# Reshaping a three-helix binder against a HEPN domain-containing protein

The target is a HEPN domain-containing protein from Bacteria.

Target sequence: MPHDPIRAADTRAWLDKAHMDLKAAAHELTAVPPFTADAVFHAQQAAEKALKGFLVWHDAPFRKTHDLAEVGGQCAGMDSSLEEAERAIALAREVYEAIVSRLPQEPDVT

Starting binder sequence: SKRELREIIRPVIEYLEAYASVLENSGDPRAVRVAERIRRELDRVRRILADPDLSEEELKEILRSLLRFFP

Every structure here is a computed model, and every verdict on a variant comes from predicted interface scores, not from measured affinities.

## Glu14Gly/Asn25Leu/Arg30Met

This variant scores far below the parent sequence in silico, so none of its mutations is kept. In the parent, binder Asn25, late in helix 1, hydrogen-bonds to target Glu84. Binder Glu14 sits near target Glu94, a pairing of like charges, and Arg30 in helix 2 has no steady contact. The variant has no reliably modelled pose, so its new contacts cannot be read. One likely cost is at position 25, where leucine cannot replace the polar partner that asparagine offers Glu84.

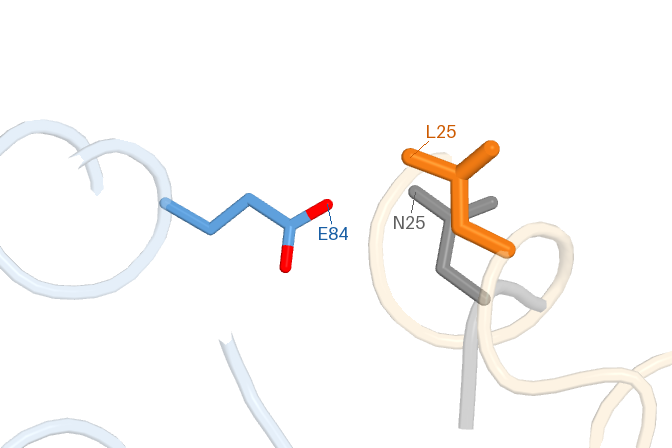
Close-up of Asn25Leu beside target Glu84, with the old side chain in gray, the new one in orange and the target residue in blue. The close-ups each come from a single predicted structure, whose polar contacts are dashed; some don't hold up in repeat predictions, and the text doesn't count them.

## Ala18Ile/Asp28Trp/Arg30Val

Predicted affinity decreases sharply with these three mutations, and the parent sequence stays as it was. Binder Ala18, in helix 1, only grazes Arg87 and Leu91 on a target helix. Asp28, in the loop after helix 1, and Arg30 make no steady contact with the target. Again the model gives no trustworthy placement for the variant. The larger isoleucine may crowd the close approach at Ala18, but the parent's contacts say little about the other two positions.

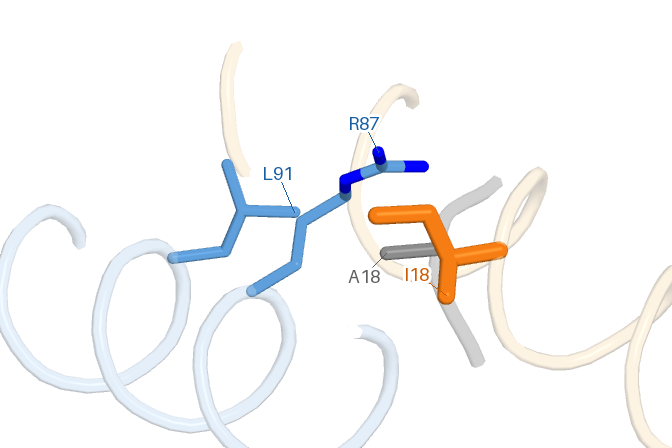
Close-up of Ala18Ile near target Arg87 and Leu91.

## Ile8Phe/Val12Thr/Tyr19Lys

The trio, all in helix 1, is predicted to be strongly deleterious, and it is dropped. In the parent, binder Ile8 packs against target Phe54, Ala98, Ile99 and Arg102. Val12 covers Leu51 and Val95, and Tyr19 rests on Val40 and Gln44. The variant's pose is too uncertain to show what replaces these contacts. A plausible reason is polarity: threonine and lysine both bring polar groups to places where the parent meets nonpolar target side chains.

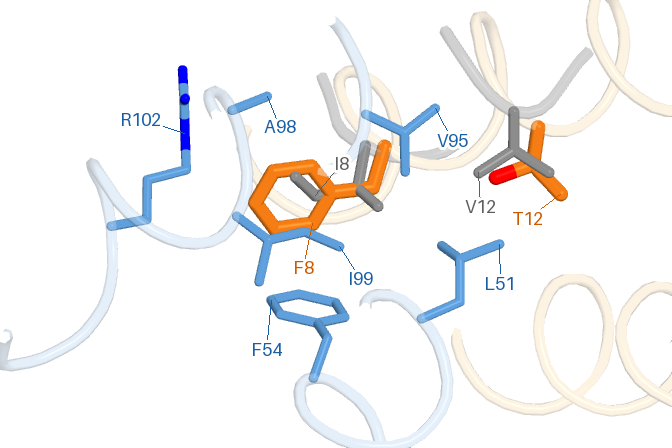
Close-up of Ile8Phe and Val12Thr, with target Leu51, Phe54, Val95 and Ile99 among the residues drawn.

## Leu67Phe

On its own, this helix 3 mutation is predicted to be neutral, and the parent sequence is left unchanged. Binder Leu67 packs against target Glu48, Leu51, Lys52 and Phe62. Phe67 keeps all of these and adds Leu55 and Lys64, while the backbone of binder Pro71 gains a hydrogen bond to Lys64. Against that, binder Lys60 loses its hydrogen bond to the backbone of target His58 and its packing against Ala60. The gains and losses may simply offset each other.

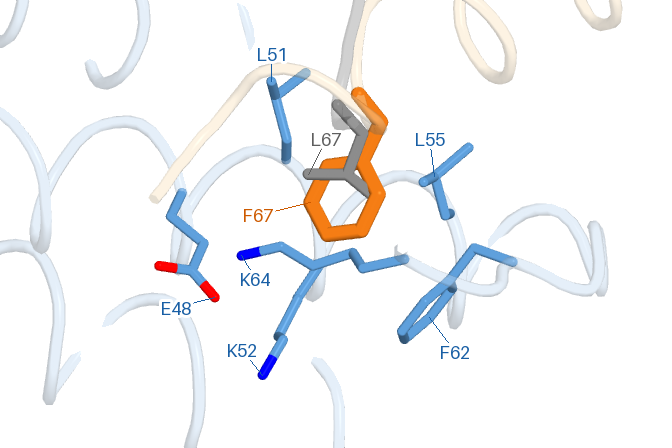
Close-up of Leu67Phe among target Glu48, Leu51, Lys52, Leu55, Phe62 and Lys64.

## Val34Ile

Here the prediction barely moves: the variant scores level with the parent sequence, which is retained. Binder Val34, in helix 2, has no steady contact with the target. The slightly longer isoleucine reaches Val71 on a target helix. One added nonpolar contact at the margin of the interface is probably too little to matter.

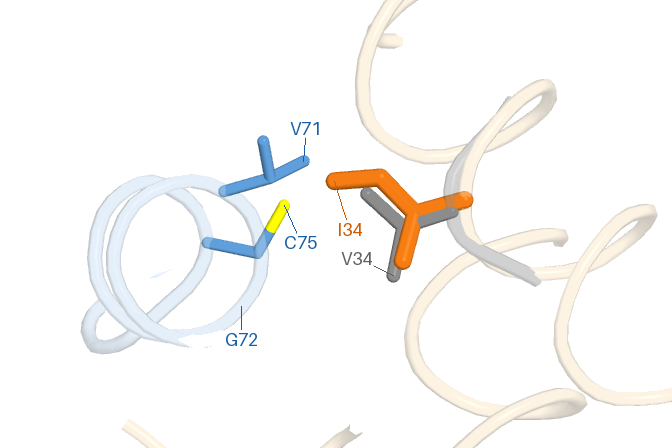
Close-up of Val34Ile near target Val71, Gly72 and Cys75.

## Glu4Ile/Pro11Arg/Tyr15Glu

This helix 1 variant underperforms the parent sequence by a wide margin in silico, and its mutations are discarded. In the parent, binder Glu4 lies against target Phe54 and Arg102, and Pro11 against Glu94 and Val95. Tyr15 packs on Gln44, Ala47, Leu91 and Ala92, and its side chain hydrogen-bonds to the backbone of Gln44. No dependable pose emerges for the variant. Glu15 probably hurts, since it would put a charge among mostly nonpolar side chains.

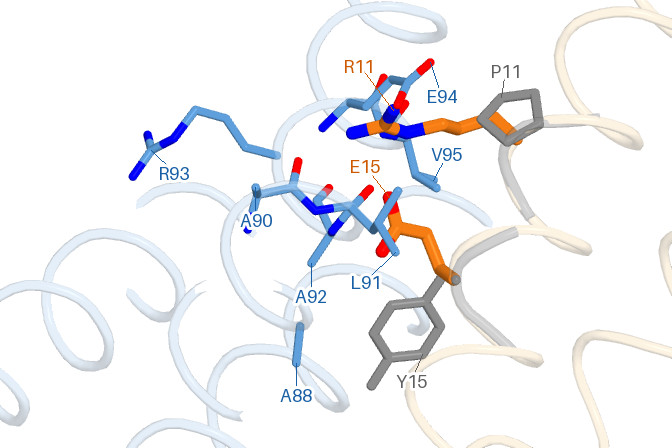
Close-up of Tyr15Glu and Pro11Arg, with the variant laid onto the earlier design's pose and target Leu91, Ala92, Glu94 and Val95 among the residues drawn.

## Pro11Phe/Tyr19Ser/Phe70Thr

The combination is predicted to impair binding severely, so the parent sequence carries on untouched. Binder Phe70, in the C-terminal loop, packs on target Gln44, Ala47 and Glu48. Tyr19 covers Val40 and Gln44, and Pro11 touches Glu94 and Val95. The variant cannot be placed with confidence. Serine and threonine are much smaller than the aromatic rings they replace, so lost surface coverage is a reasonable suspicion.

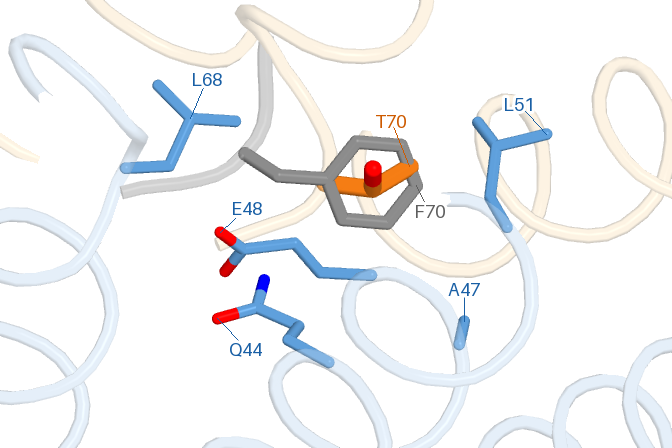
Close-up of Phe70Thr, with target Gln44, Ala47, Glu48, Leu51 and Leu68.

## Val22Ile

This single helix 1 mutation outperforms the parent sequence in silico, and Ile22 is carried forward. Binder Val22 packs only on target Val40, whereas Ile22 touches both Val40 and Glu84. Nearby, binder Tyr15 now reaches Ala88, Tyr19 hydrogen-bonds to Gln44 and Ala31 packs on Met78, although Asn25 no longer packs on Glu84. The extra carbon of isoleucine likely fills space that valine leaves open.

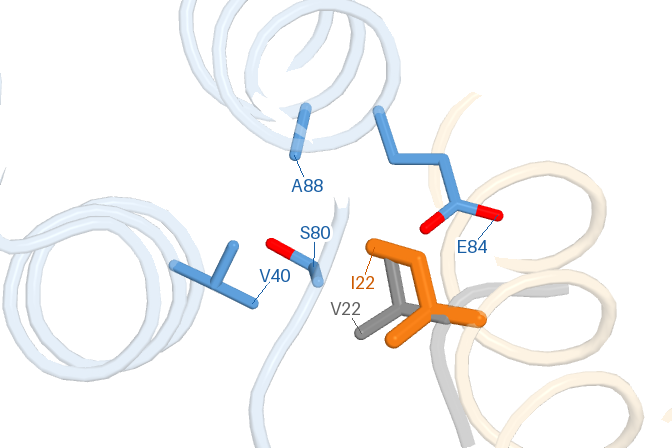
Close-up of Val22Ile near target Val40, Ser80, Glu84 and Ala88.

## Glu4Arg/Ala31Ile/Phe70Glu

Measured against the parent sequence with Ile22, the variant's predicted affinity drops heavily, and nothing is carried over. In that parent, binder Glu4 packs on target Arg102, Ala31 in helix 2 on Met78, and Phe70 on Gln44, Ala47 and Glu48. The variant has no settled pose. Two of its mutations would set like charges near each other, Arg4 by target Arg102 and Glu70 by target Glu48, which may explain part of the fall.

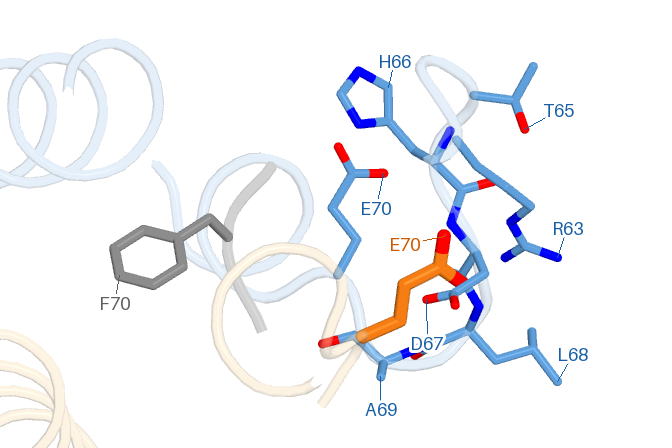
Close-up of Phe70Glu, with the variant laid onto the earlier design's pose and target Thr65, His66, Leu68 and Glu70 among the residues drawn.

## Ile8Leu

Though it stands alone, this mutation is predicted to be strongly deleterious, and Ile8 stays. Binder Leu8 still packs on target Phe54 and Ile99 but loses Ala98 and Arg102. Its neighbors suffer too: Glu7 no longer packs on Arg102, nor Pro11 on Val95. Leucine matches isoleucine in size but branches one carbon farther out, so side-chain shape, not greasiness, may be what matters here.

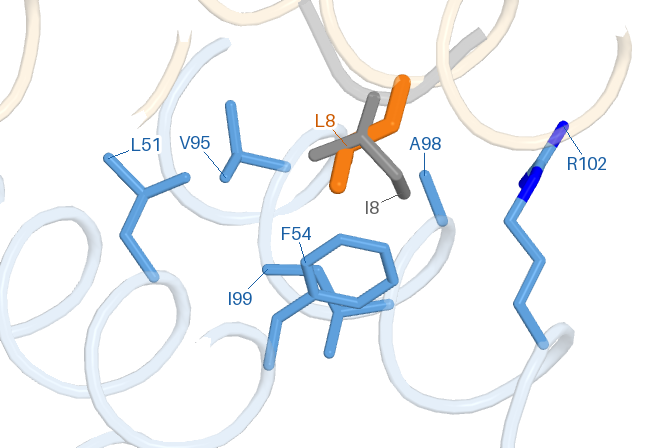
Close-up of Ile8Leu, with target Leu51, Phe54, Val95, Ala98, Ile99 and Arg102.

## Ser26Phe/Arg37Val/Leu67Trp

The variant scores far below the parent sequence, which therefore remains in place. Binder Trp67 keeps leucine's contacts, adds target Leu55 and Lys64, and hydrogen-bonds through its side chain to the backbone of Glu48. The backbones of binder Phe70 and Pro71 also gain hydrogen bonds to Lys64. Phe26 packs on Met78 just as Ser26 does, and position 37 merely brushes Leu68 either way. Meanwhile Tyr19 loses Val40, Ala31 loses Met78 and Phe70 loses Gln44. These modest losses do not account for so large a predicted decline.

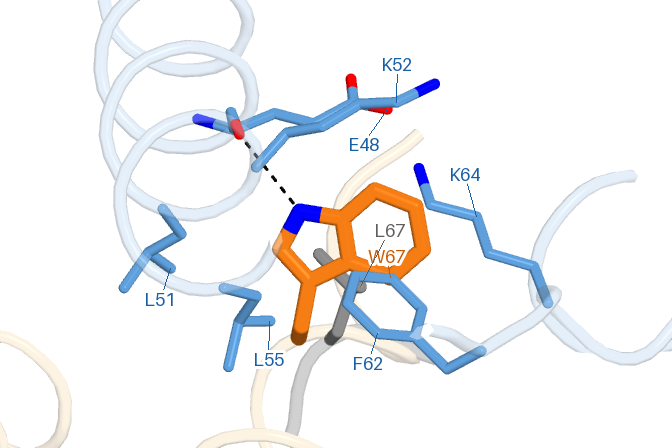
Close-up of Leu67Trp among target Glu48, Leu51, Lys52, Leu55, Phe62 and Lys64.

## Glu4Trp/Ile22Val/Arg64Lys

Together these mutations are predicted to impair binding badly, and all three are rejected. Val22 returns that position to its starting residue, giving up the contact with target Glu84. Binder Glu4 packs on Arg102 in the parent, and Arg64, in helix 3, on Leu55. The model settles on no clear pose. Since Val22 served the starting design, the reversal alone probably does not explain a drop this large; Trp4, which removes a negative charge near Arg102, may contribute.

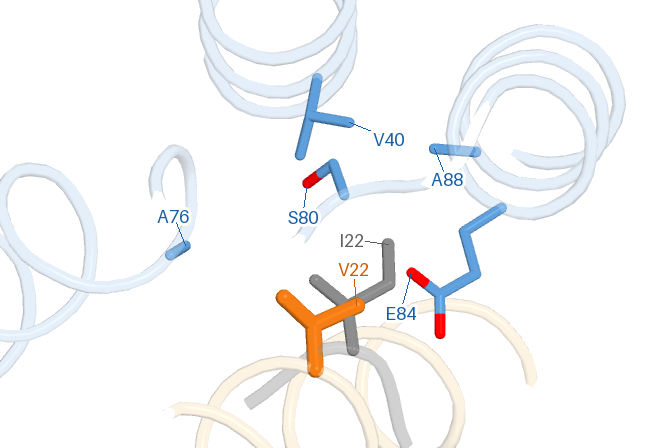
Close-up of Ile22Val near target Val40, Ala76, Ser80, Glu84 and Ala88.

## Pro11Phe/Tyr15Val/Pro71Gln

In silico, this variant falls well short of the parent sequence, which is kept. Binder Phe11 leaves target Glu94 and Val95 for Phe54, Ala98, Ile99 and Arg102. Val15 gives up Tyr15's whole set of contacts, including the hydrogen bond to the backbone of Gln44, and packs on Leu51 and Val95 instead. Gln71 only skims the target loop around Phe62 and Lys64, where Pro71 had packed on Gln44 and Gly72. Val12 also loses Val95, and Tyr19 its hydrogen bond to Gln44. The large bulk changes at 11 and 15 may have moved helix 1 to a poorer seat.

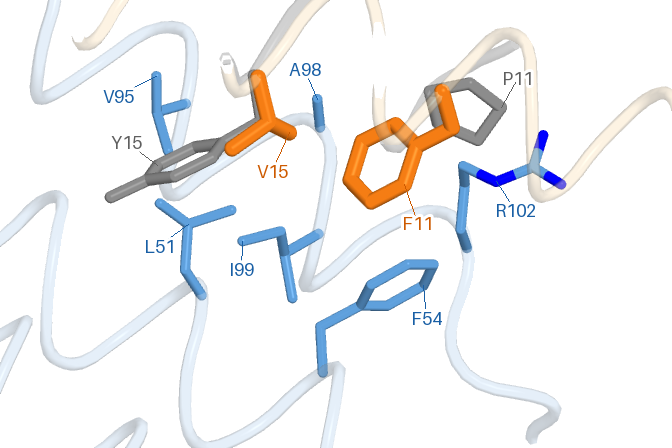
Close-up of Tyr15Val and Pro11Phe, with the old binder laid onto the new pose and target Leu51, Phe54, Val95 and Ile99 among the residues drawn.

## Glu4Asp/Ile8Val/Lys60Ile

This set is predicted to be beneficial, and all three mutations join the parent sequence. Binder Asp4 packs on target Arg102 and forms a salt bridge with it, while Glu7 loses its own. Val8 keeps Phe54 and Ile99 but not Ala98 or Arg102. Ile60 packs on His58, giving up lysine's hydrogen bond to that residue's backbone and its packing on Ala60. Leu5 gains His58, whereas Tyr19 loses Val40 and Phe70 loses Gln44. The Asp4 salt bridge may help, but the three effects cannot be separated. Val8 touches the same residues as the failed Leu8, so those contacts alone do not settle what position 8 needs.

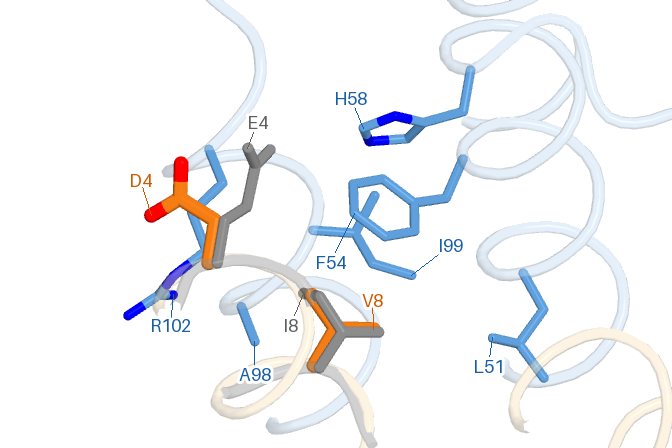
Close-up of Ile8Val and Glu4Asp, with target Phe54, His58, Ile99 and Arg102 among the residues drawn.

## Leu5His/Tyr15Phe/Val34Glu

Predicted affinity increases again with this variant, and its three mutations are carried forward. In the current parent, binder Tyr15 packs on target Gln44, Ala88, Leu91 and Ala92 without its earlier hydrogen bond. Phe15 keeps that packing and adds Ala43 and Ala47. His5 only brushes Phe54 and His58, which Leu5 had packed against, and Glu34 gives up valine's contact with Cys75. Elsewhere, Tyr19 regains Val40 but loses its hydrogen bond to Gln44. Phe15 may suit this largely nonpolar patch because it lacks tyrosine's hydroxyl, though no variant tests it alone.

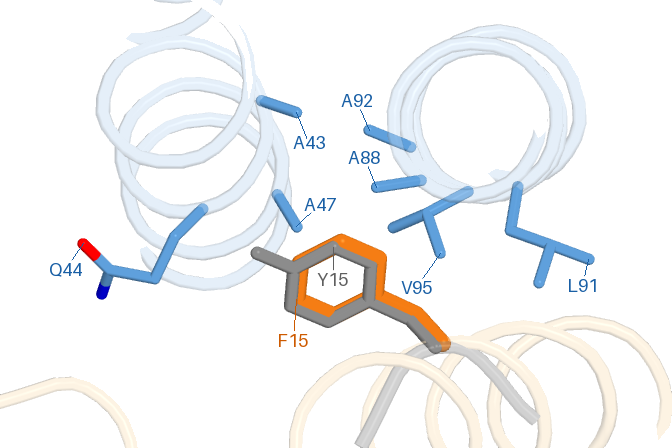
Close-up of Tyr15Phe, with target Ala43, Gln44, Ala47, Ala88, Leu91, Ala92 and Val95.

## Glu7Asp/Val12Ala/Leu63Phe

The variant is predicted to be markedly deleterious, and the parent sequence holds. Binder Asp7 still packs on target Arg102 and adds a salt bridge. Phe63, in helix 3, keeps Leu51 and Phe54 and gains Leu55. Ala12 exchanges Val95 for Leu51, and Arg64 loses its packing on Leu55 and Ala60. The smaller alanine may leave a gap in helix 1, but the contacts, several of them gains, do not explain the size of the drop.

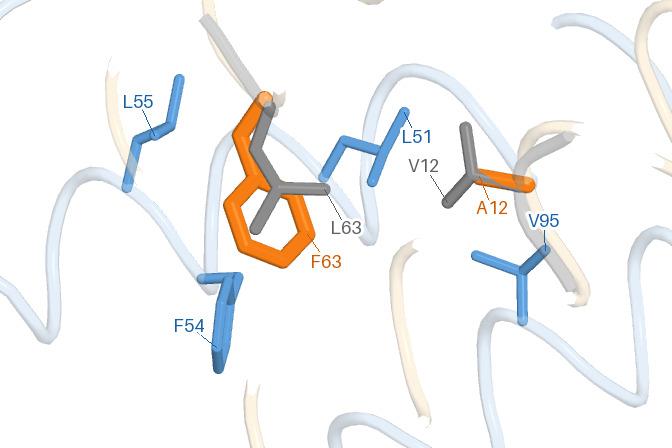
Close-up of Leu63Phe and Val12Ala, with target Leu51, Phe54, Leu55 and Val95.

## The best design

The best-scoring design is the parent sequence as it now stands, with Glu4Asp, Leu5His, Ile8Val, Tyr15Phe, Val22Ile, Val34Glu and Lys60Ile. It is predicted to bind far better than the starting design.

Final binder sequence: SKRDHREVIRPVIEFLEAYASILENSGDPRAVREAERIRRELDRVRRILADPDLSEEELIEILRSLLRFFP

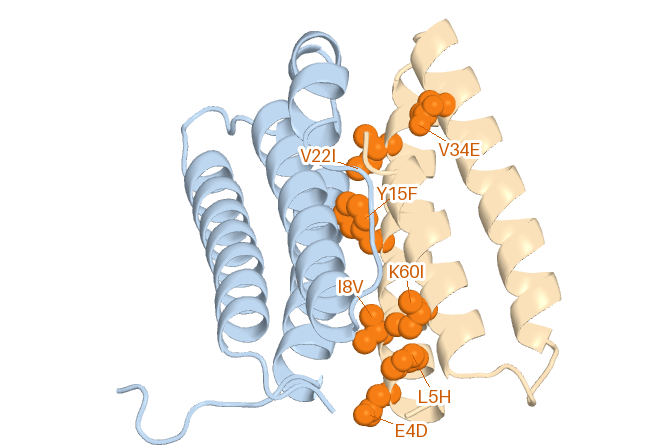
The whole final complex, with the target in pale blue, the binder in pale orange and the side chains that differ from the start as orange spheres.

## What this target wants from a binder

The predictions favor a helix 1 with a mostly nonpolar face and an acidic start. Position 22 gives the clearest positive lesson: isoleucine beats valine by itself, reaching target Val40 and Glu84. Position 8 gives the clearest warning. It faces Phe54 and Ile99, and leucine there is strongly unfavorable alone, while isoleucine and valine both appear in good designs. Both branch next to the backbone, which may be the feature to keep.

Position 15 sits among Ala47, Ala88, Leu91 and Ala92 and favors an aromatic ring. Tyrosine and phenylalanine both serve, while glutamate and valine appear only in failed combinations. Near Arg102, an acidic residue at position 4 looks sensible; arginine, isoleucine and tryptophan all fail there, though always in company. Keeping Asn25 by Glu84, Val12 by Val95 and Tyr19 by Val40 is also prudent, with the same caveat.

In helix 3 and the C-terminal loop, Leu63, Leu67 and Phe70 provide nonpolar cover over Ala47, Leu51 and Phe54. Phenylalanine is tolerated at 67, but threonine and glutamate at 70 occur only in losing variants. At the edges, position 34 accepts valine, isoleucine or glutamate, so it offers little leverage.

What the predictions advise against is charge in the nonpolar patches, like charges set face to face, and large changes in bulk along helix 1. More contacts do not guarantee a better score: several losing variants gain them.